User: How does a binder grip a surface where greasy side chains and exposed backbone lie between an acidic patch and a basic one? My target is an archaeal aminotransferase class I/class II large domain-containing protein, and my design is a 92-residue minibinder.

Target: MQYAVLEAMEKAPDYPAKMCQEFKARRDLICERLNAMEGVSCHIPTGAFYVFPKVDVPGMNSEEIAMALLEGGVLCSPGSAFGEAGEGHLRFAYTIGREDISRGMDRVEKVLAKLRGQ

Starting binder: QEEEDIIMLHGAGDFAGLVFLIRTARRKKMSVKLLIRLLKAFSKQNGNESVKYFKKIIARAKKNDDEDLVKIISEEIIKIPFEFLKEEEEEQ

A model of the two together, with the target as the first chain:
């Protein structure tokens, strides 16, 4: 009987630390990229795989911004999907690799700039 | 190449976000091409679990008499690679 996940955890005693460092790097990458964008502010989260930036594009709500991002090739969740308090925000997961996060942030930046007429 | 894929930054299994965006897309007349891209990206990320979510969306579309959406999603379920469907295949 093979339990590959269990064996990997036993043979790599620093596995939890390695995973923690990787997710911290992903978090730092996505937060740094988001905070560099006009109209976007993002707290560095603790203990979660999500960031919940405030995204302000004049004349657009979170649902409209999320749709524009989808058209630009990025799927995220509009903050309004999580209740009225979530409006004005988007939610991004950083549970994909850093290269894909970087590509996603390039697209977010491009879409948001376009929405602002830039 | 990059314009054809969708970077999935919504989290695996995030059904509420997917449903919300599909509903918004239908109200704003999102292109069928973009809708198909979204469905393919979701199935690639979620494997066999995507069939469960697509069936729920189909049920809602039938309730709302959105036969075009039912057709689009049903056709995408058929295209899900066979290896993703093996775990849910039942013998008769």
């Amino acid at each position: 009987m093979q339990y590959a996940v269990l064996e990997a955890m036993e043979k790599a005693p620093d596995y939890p630390a390695k995973m923690c460092q990787e997710f911290k790097a992903r978090r730092d990458l996505i937060c740094e990229r988001l905070n560099a964008m006009e109209g976007v502010s993002c707290h560095i989260p603790t203990g979660a795989f999500y960031v919940f930036p405030k995204v302000d594009v004049p004349g657009m709500n979170s649902e409209e911004i999320a749709m524009a991002l989808l058209e630009g090739g990025v799927l995220c969740s509009p903050g309004s999907a999580f209740g009225e308090a979530g409006e004005g925000h988007l939610r991004f997961a950083y549970t994909i690799g850093r290269e894909d996060i970087s590509r996603g942030m390039d697209r977010v930046e491009k879409v948001l700039a376009k929405l602002r007429g830039q | 190449q990059e314009e054809e894929d969708i970077i999935m930054l919504h989290g695996a299994g995030d059904f509420a976000g997917l449903v919300f965006l599909i509903r918004t897309a239908r109200r704003k007349k999102m292109s069928v091409k973009l809708l198909i891209r979204l469905l393919k990206a979701f199935s690639k990320q979620n494997g066999n679990e995507s069939v469960k979510y697509f069936k729920k969306i189909i049920a809602r579309a039938k309730k709302n008499d959105d036969e075009d959406l039912v057709k689009i999603i049903s056709e995408e379920i058929i295209k899900i690679p066979f290896e993703f469907l093996k775990e849910e295949e039942e013998e008769q």

Model: It has to cover the nonpolar surface while giving partners to the polar groups it takes away from water. Every structure and change in binding discussed here is a computed prediction, with no measurement behind it. Each round mutates the binder and is compared with the running best, initially your starting design.

User: What does G11→E do?

Model: It ranks about the same, so the starting design stays. In the binder's N-terminal loop, G11 only grazes target Y50, A93 and T95. Glutamate likewise just brushes target Y50, R91 and A93, finding no firm partner for its charge.

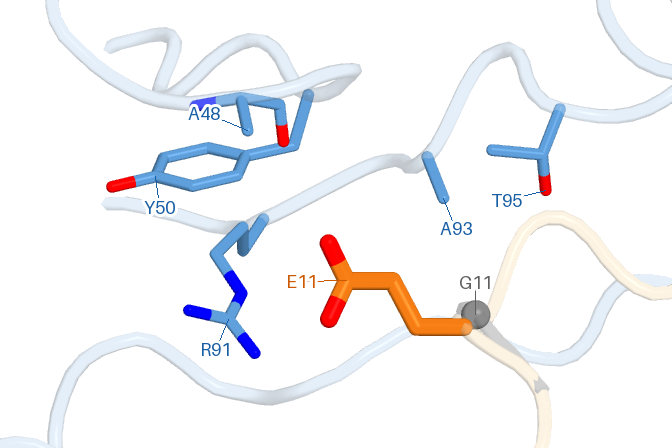
G11→E near target Y50, R91, A93 and T95, with the old residue gray, the new one orange and target residues blue. Dashes in these pictures mark polar contacts in a single prediction; the text goes by what most predictions agree on, which may be fewer bonds.

User: And M8→V, in the same loop?

Model: This ranks higher and becomes the running best. Both side chains rest against target L75, while binder H10 trades a backbone hydrogen bond with that leucine for a hydrogen bond to target S77. Valine's branching favors an extended backbone and may steady this stretch, though the contacts alone don't explain the gain.

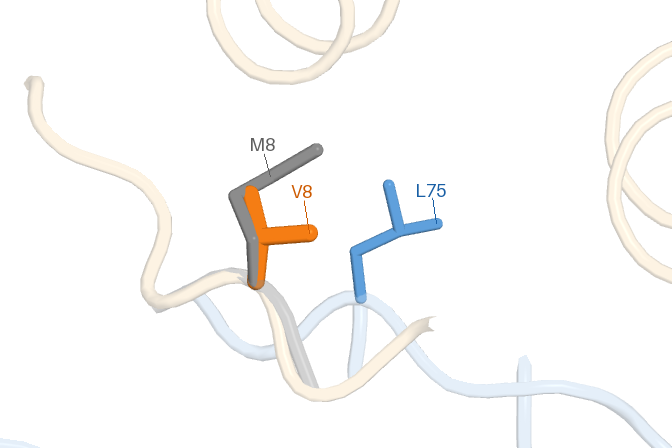
M8→V beside target L75.

User: What about F20→Y + T24→L + K28→F + L38→M?

Model: The combination is predicted to bind better, and all four carry forward. On the binder's first helix, Y20 adds a hydrogen bond to target E63 and lies against P78 and A81. Binder L24 gives up threonine's hydrogen bond to target E63 but covers E63, M67 and P78. Binder F28 replaces lysine's salt bridge to target E64 with contact across E63, E64 and M67. On the second helix, M38 touches target L70 and L75, as leucine does. Broader nonpolar coverage plausibly helps, but no single mutation can take the credit.

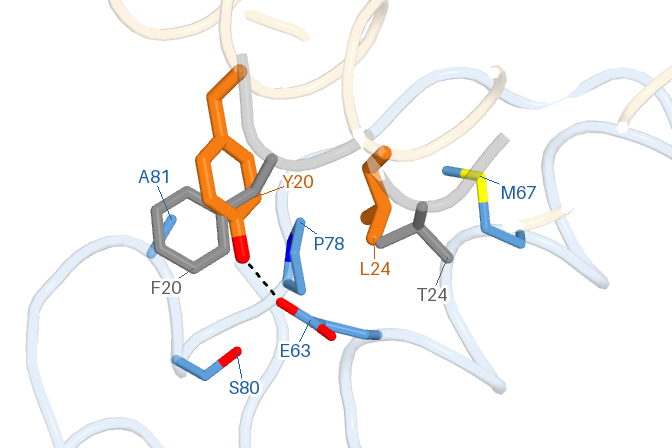
F20→Y and T24→L with target E63, M67, P78 and A81.

User: How does L9→F fare?

Model: It is expected to help and joins the running best. Leucine at this loop position touches target F92 and I96. Phenylalanine keeps those, along with the backbone hydrogen bonds to target L75 and A93, and also reaches target I30, V74, I101, G104 and M105. The ring appears to fill a hydrophobic pocket that leucine leaves partly empty.

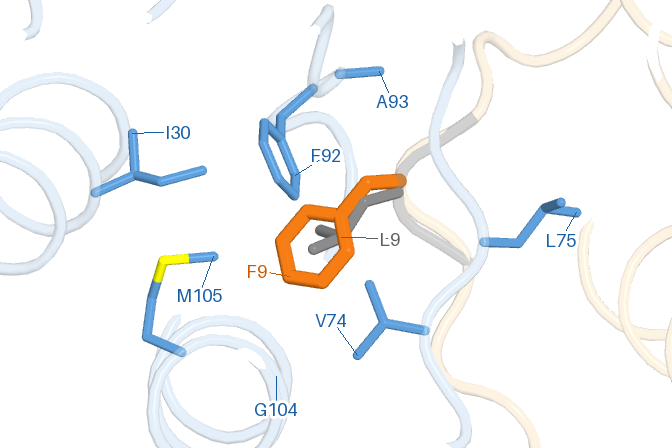
L9→F among target I30, V74, F92, G104 and M105.

User: What happens with G11→E on this background?

Model: Here it ranks lower, so glycine stays. Where glycine hardly meets the target, glutamate forms a salt bridge with target R91, and binder E4 gains another with target R107. These contacts don't account for the drop, although in general a salt bridge may not repay the cost of stripping water from its charges.

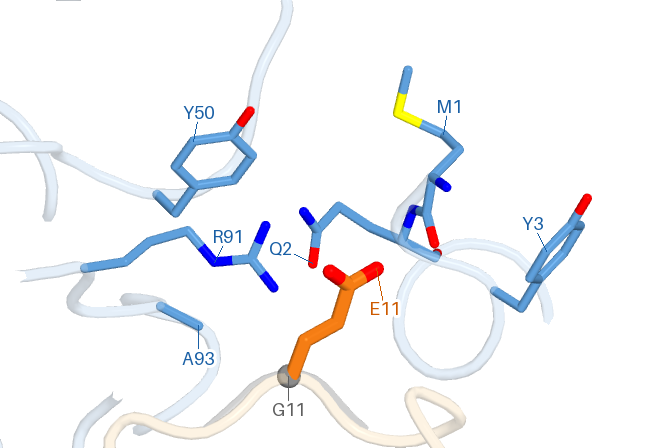
G11→E with target Y50, R91 and A93.

User: And Y20→W + L34→F?

Model: The pair is predicted to bind far worse and is dropped. Tryptophan still meets target P78 and A81 but loses tyrosine's hydrogen bond to E63. On the binder's second helix, F34 keeps target L70 and loses E71. The missing hydroxyl or the added bulk at either position could be responsible.

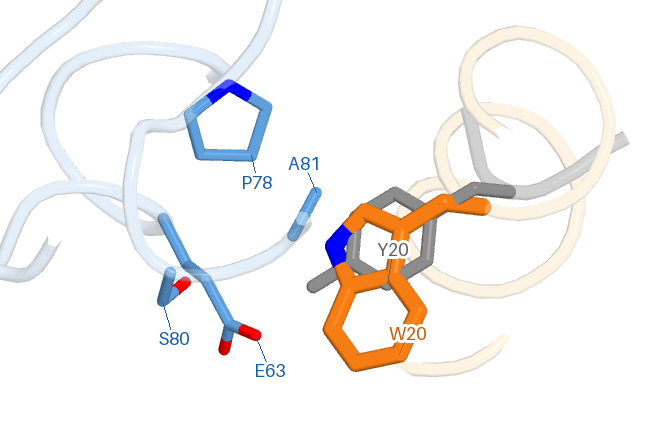
Y20→W near target E63, P78, S80 and A81.

User: What does I7→V change?

Model: The ranking holds level, and I7 stays. Either loop residue makes backbone hydrogen bonds with target G73 and L75 and sits against target R103, G104 and R107. Isoleucine's extra carbon seems to add little.

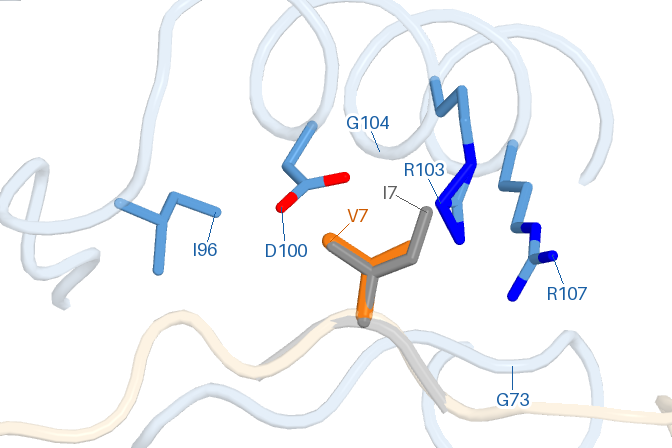
I7→V with target G73, R103, G104 and R107.

User: And I7→V + M30→A?

Model: It ranks about the same, and neither is kept. V7 preserves isoleucine's contacts. In the loop after the binder's first helix, M30 lies against target M67 and E71, whereas alanine only skims M67. Binder A25 now meets that methionine, which may compensate.

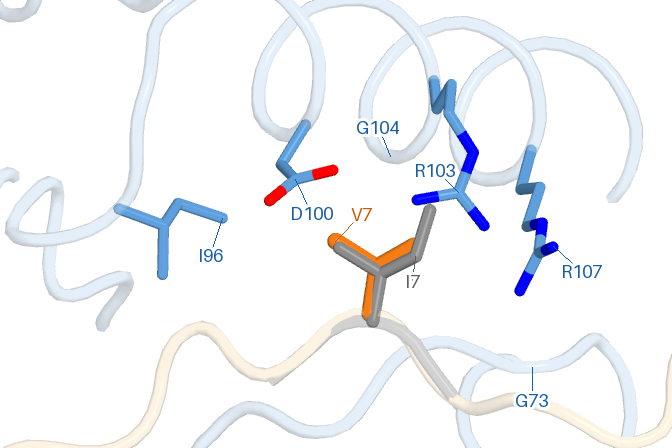
I7→V, from this pair, near target G73, R103 and R107.

User: How about Y20→M + L24→R?

Model: This is expected to hurt greatly, so the running best stands. Methionine touches target E63, P78, S80 and A81 but cannot replace tyrosine's hydrogen bond. Arginine makes salt bridges with target E63 and E64 yet loses leucine's contact with P78, and binder F28 loses its hold on both glutamates. Matching the charges apparently doesn't offset these losses, though the two mutations' effects can't be separated.

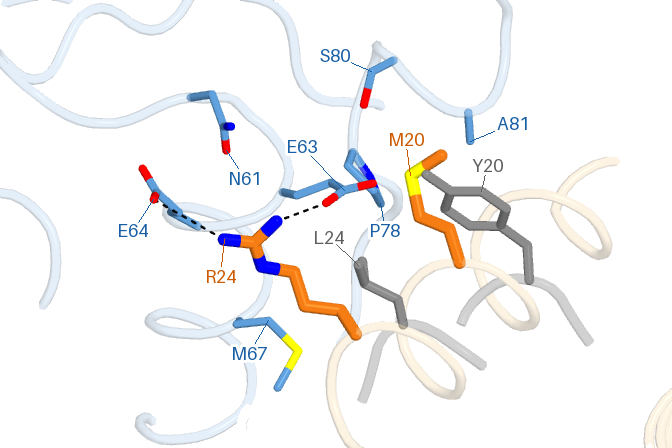
Y20→M and L24→R with target E63, E64, M67 and P78.

User: What comes of L34→M?

Model: No real change is predicted, and L34 stays. Methionine covers target L70 and E71 just as leucine does, suggesting that a flexible nonpolar chain of similar size serves equally well on this part of the second helix.

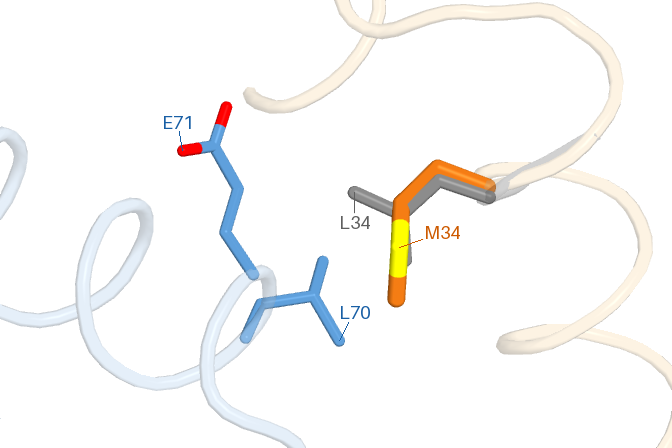
L34→M beside target L70 and E71.

User: What about G11→E + L21→M?

Model: Together they rank higher and make the new running best. E11 now lies against target Y50 and hydrogen bonds to it, where glycine makes only glancing contact. On the first helix, M21 keeps leucine's contact with target L75 and adds M67. Binder H10 also gains contact with target C76. Since glutamate alone brings no gain in earlier rounds, methionine or the pairing may be responsible, but L21→M isn't tested alone.

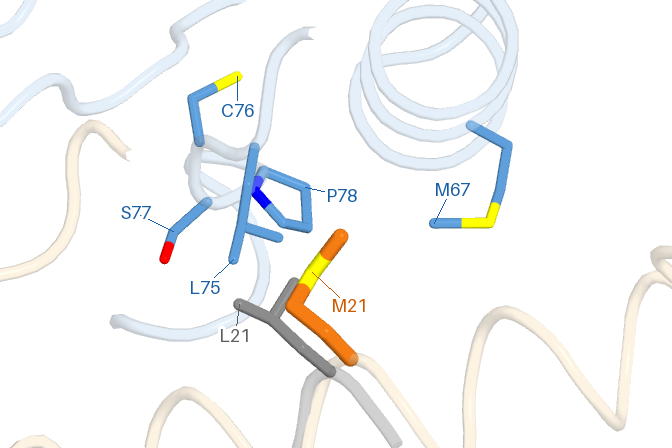
L21→M with target M67, L75, C76 and P78.

User: And I6→H?

Model: Predicted binding is far worse, so I6 is retained. This loop isoleucine nestles against target L70, G73, V74 and L75. Histidine loses all of that and makes only a backbone hydrogen bond to target R107, while neighboring binder D5 loses its salt bridges to target R103 and R107. A polar ring seems ill suited to this greasy patch and may unsettle the loop around it.

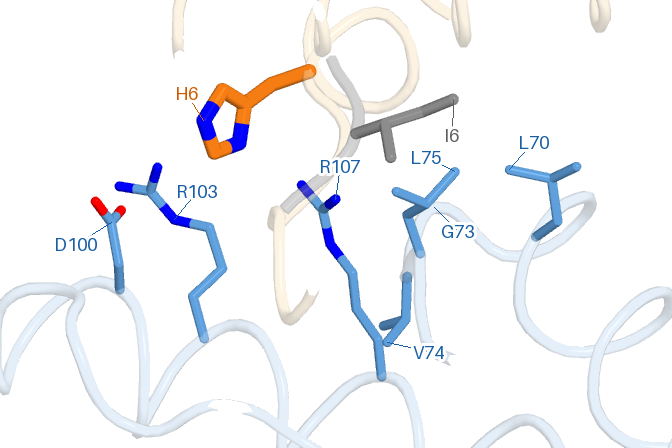
I6→H near target L70, V74, L75 and R107.

User: How does Q1→S + I7→V + A16→E + L34→M do?

Model: It ranks level with the running best and isn't adopted. Binder positions 1, at the chain's tip, and 16, on the first helix, have no lasting target contact before or after. V7 matches isoleucine's contacts, and M34 keeps target L70 while letting go of E71.

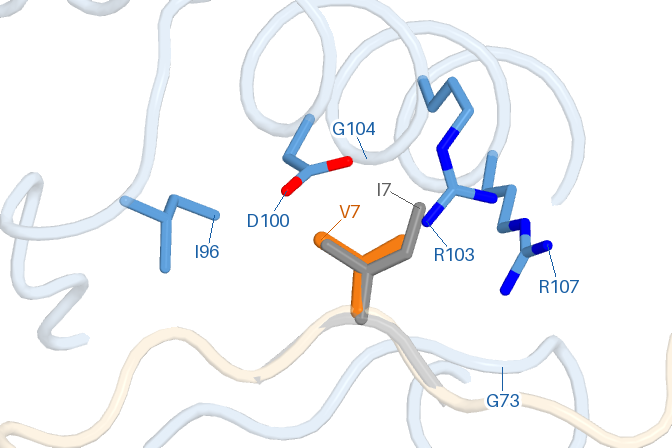
I7→V, from this set, with target G73, R103, G104 and R107.

User: What does R60→Q do?

Model: It is expected neither to help nor to hurt, so R60 stays. On the binder's third helix, neither arginine nor glutamine engages the target, which probably explains why the charge matters little.

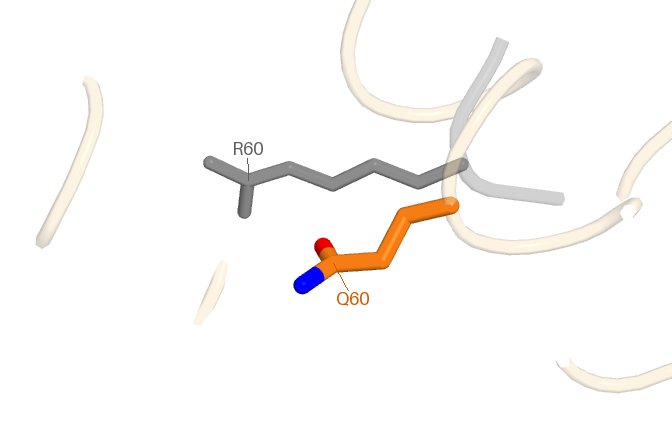
R60→Q, with no target residue near enough to draw.

User: And Q1→N + I7→V + F9→L + F28→K?

Model: This set ranks lower and is discarded. Binder position 1 stays free of the target, and V7 keeps the usual contacts. L9 retains its backbone bonds, but its side chain reaches only target F92 and I96. K28 touches target M67 while losing E63 and E64, and binder M21 loses target M67 and L75. Given the earlier result for L9→F alone, the underfilled pocket probably contributes.

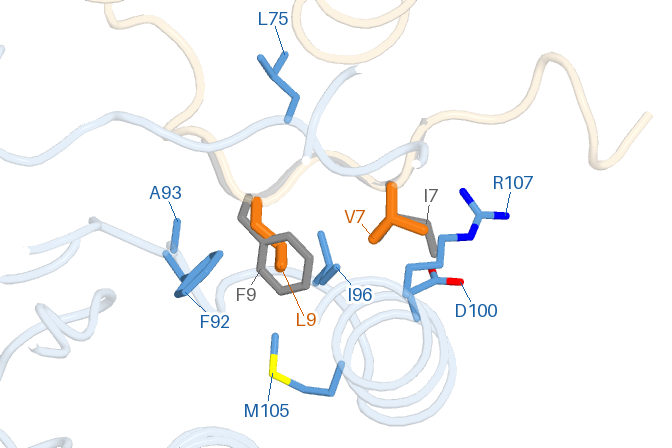
F9→L and I7→V with target L75, F92, I96, M105 and R107.

User: What about E11→S?

Model: Predicted binding is about the same, and E11 remains. Serine keeps the hydrogen bond to target Y50 without glutamate's broader contact, so a negative charge appears unnecessary at this loop position.

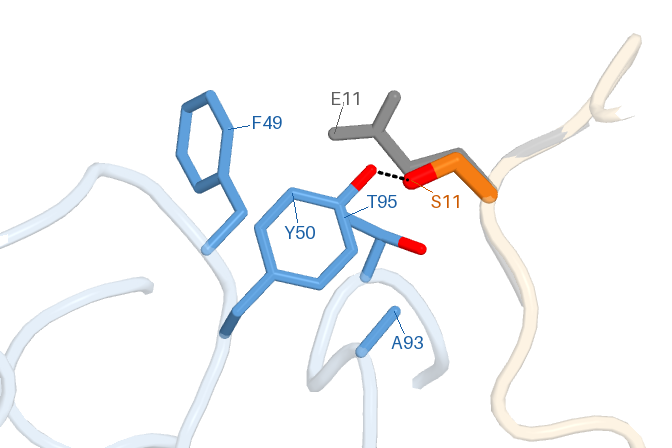
E11→S near target F49, Y50, A93 and T95.

User: How does R37→V fare?

Model: It ranks far lower, so arginine stays. On the binder's second helix, R37 only brushes target E71 and G73, and valine makes no lasting contact. So small a contact change doesn't explain the drop. Longer-range attraction to target E71 or valine's poor fit in helices might matter, but both are conjecture.

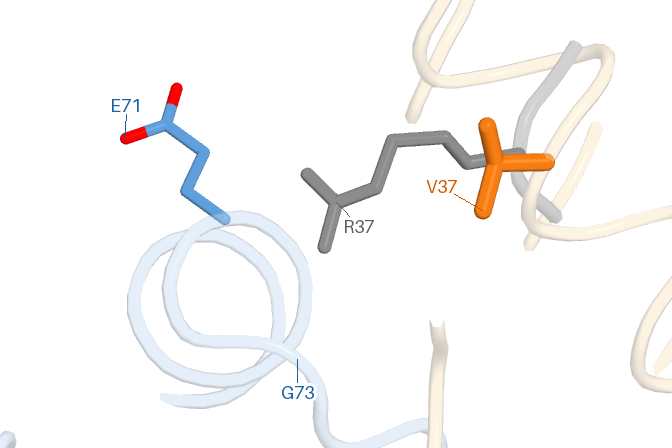
R37→V with target E71 and G73.

User: What does I7→V alone do on the current running best?

Model: The ranking is essentially unchanged, and I7 is kept. Valine preserves the backbone bonds to target G73 and L75 and the contacts with R103, G104 and R107. Binder E11 loses its hydrogen bond to target Y50 at no apparent cost.

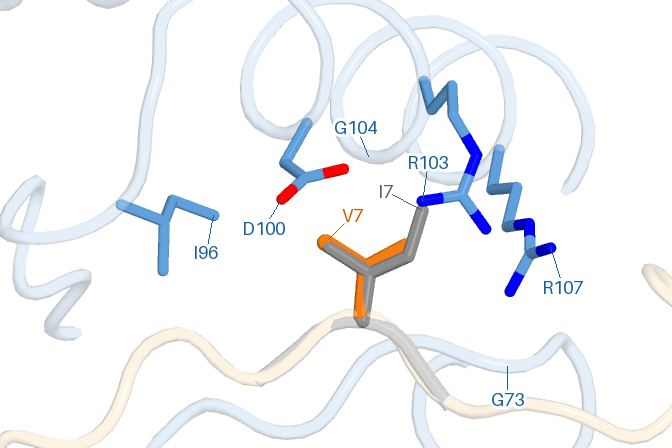
I7→V beside target G73, R103, G104 and R107.

User: And E3→A?

Model: It ranks about the same and isn't carried forward. Neither residue, near the binder's N terminus, holds on to the target. The hydrogen bond from binder E11 to target Y50 disappears here too, again suggesting it is dispensable.

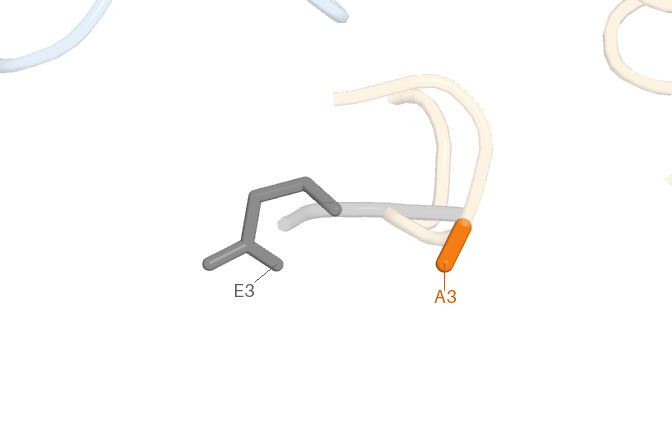
E3→A, with the old binder laid onto the new pose and no target residue close enough to show.

User: Which design comes out best overall?

Model: It is the one carrying M8→V + L9→F + G11→E + F20→Y + L21→M + T24→L + K28→F + L38→M. It ranks far higher than the start, and its interface is predicted with confidence.

Final binder: QEEEDIIVFHEAGDFAGLVYMIRLARRFKMSVKLLIRMLKAFSKQNGNESVKYFKKIIARAKKNDDEDLVKIISEEIIKIPFEFLKEEEEEQ

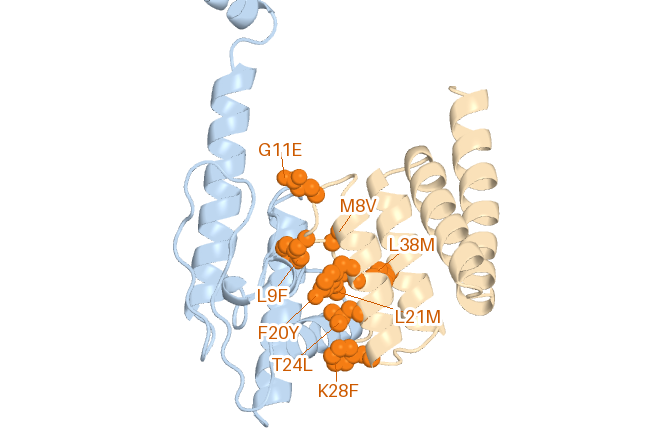
The whole final complex, with the target pale blue, the binder pale orange and side chains that differ from the start as orange spheres.

User: So what does this target want from a binder?

Model: The predictions favor a loop that pairs its backbone with target G73, L75 and A93 and anchors itself with nonpolar side chains. The clearest cases are binder F9, filling the pocket by target F92 and M105, and binder I6, covering the patch around target L70 and L75. Valine is preferred to methionine at binder position 8, while position 7 accepts isoleucine or valine. Binder D5 pairs with target R103 and R107, though its role isn't tested directly.

On the binder's helices, they favor nonpolar coverage of target M67, L70, L75 and P78 by binder M21, L24, F28 and M38, with Y20 offering a hydrogen bond to target E63. That evidence comes from grouped mutations. Binder position 34 takes leucine or methionine, and position 11 takes glutamate or serine in the final setting.

The predictions argue against histidine at binder position 6, shrinking F9 to leucine, replacing R37 with valine, and the pairs that remove Y20 while adding bulk at 34 or charge at 24. An extra salt bridge is no assurance of better predicted binding here, and filling nonpolar space while preserving the loop's backbone pairing looks the more dependable route.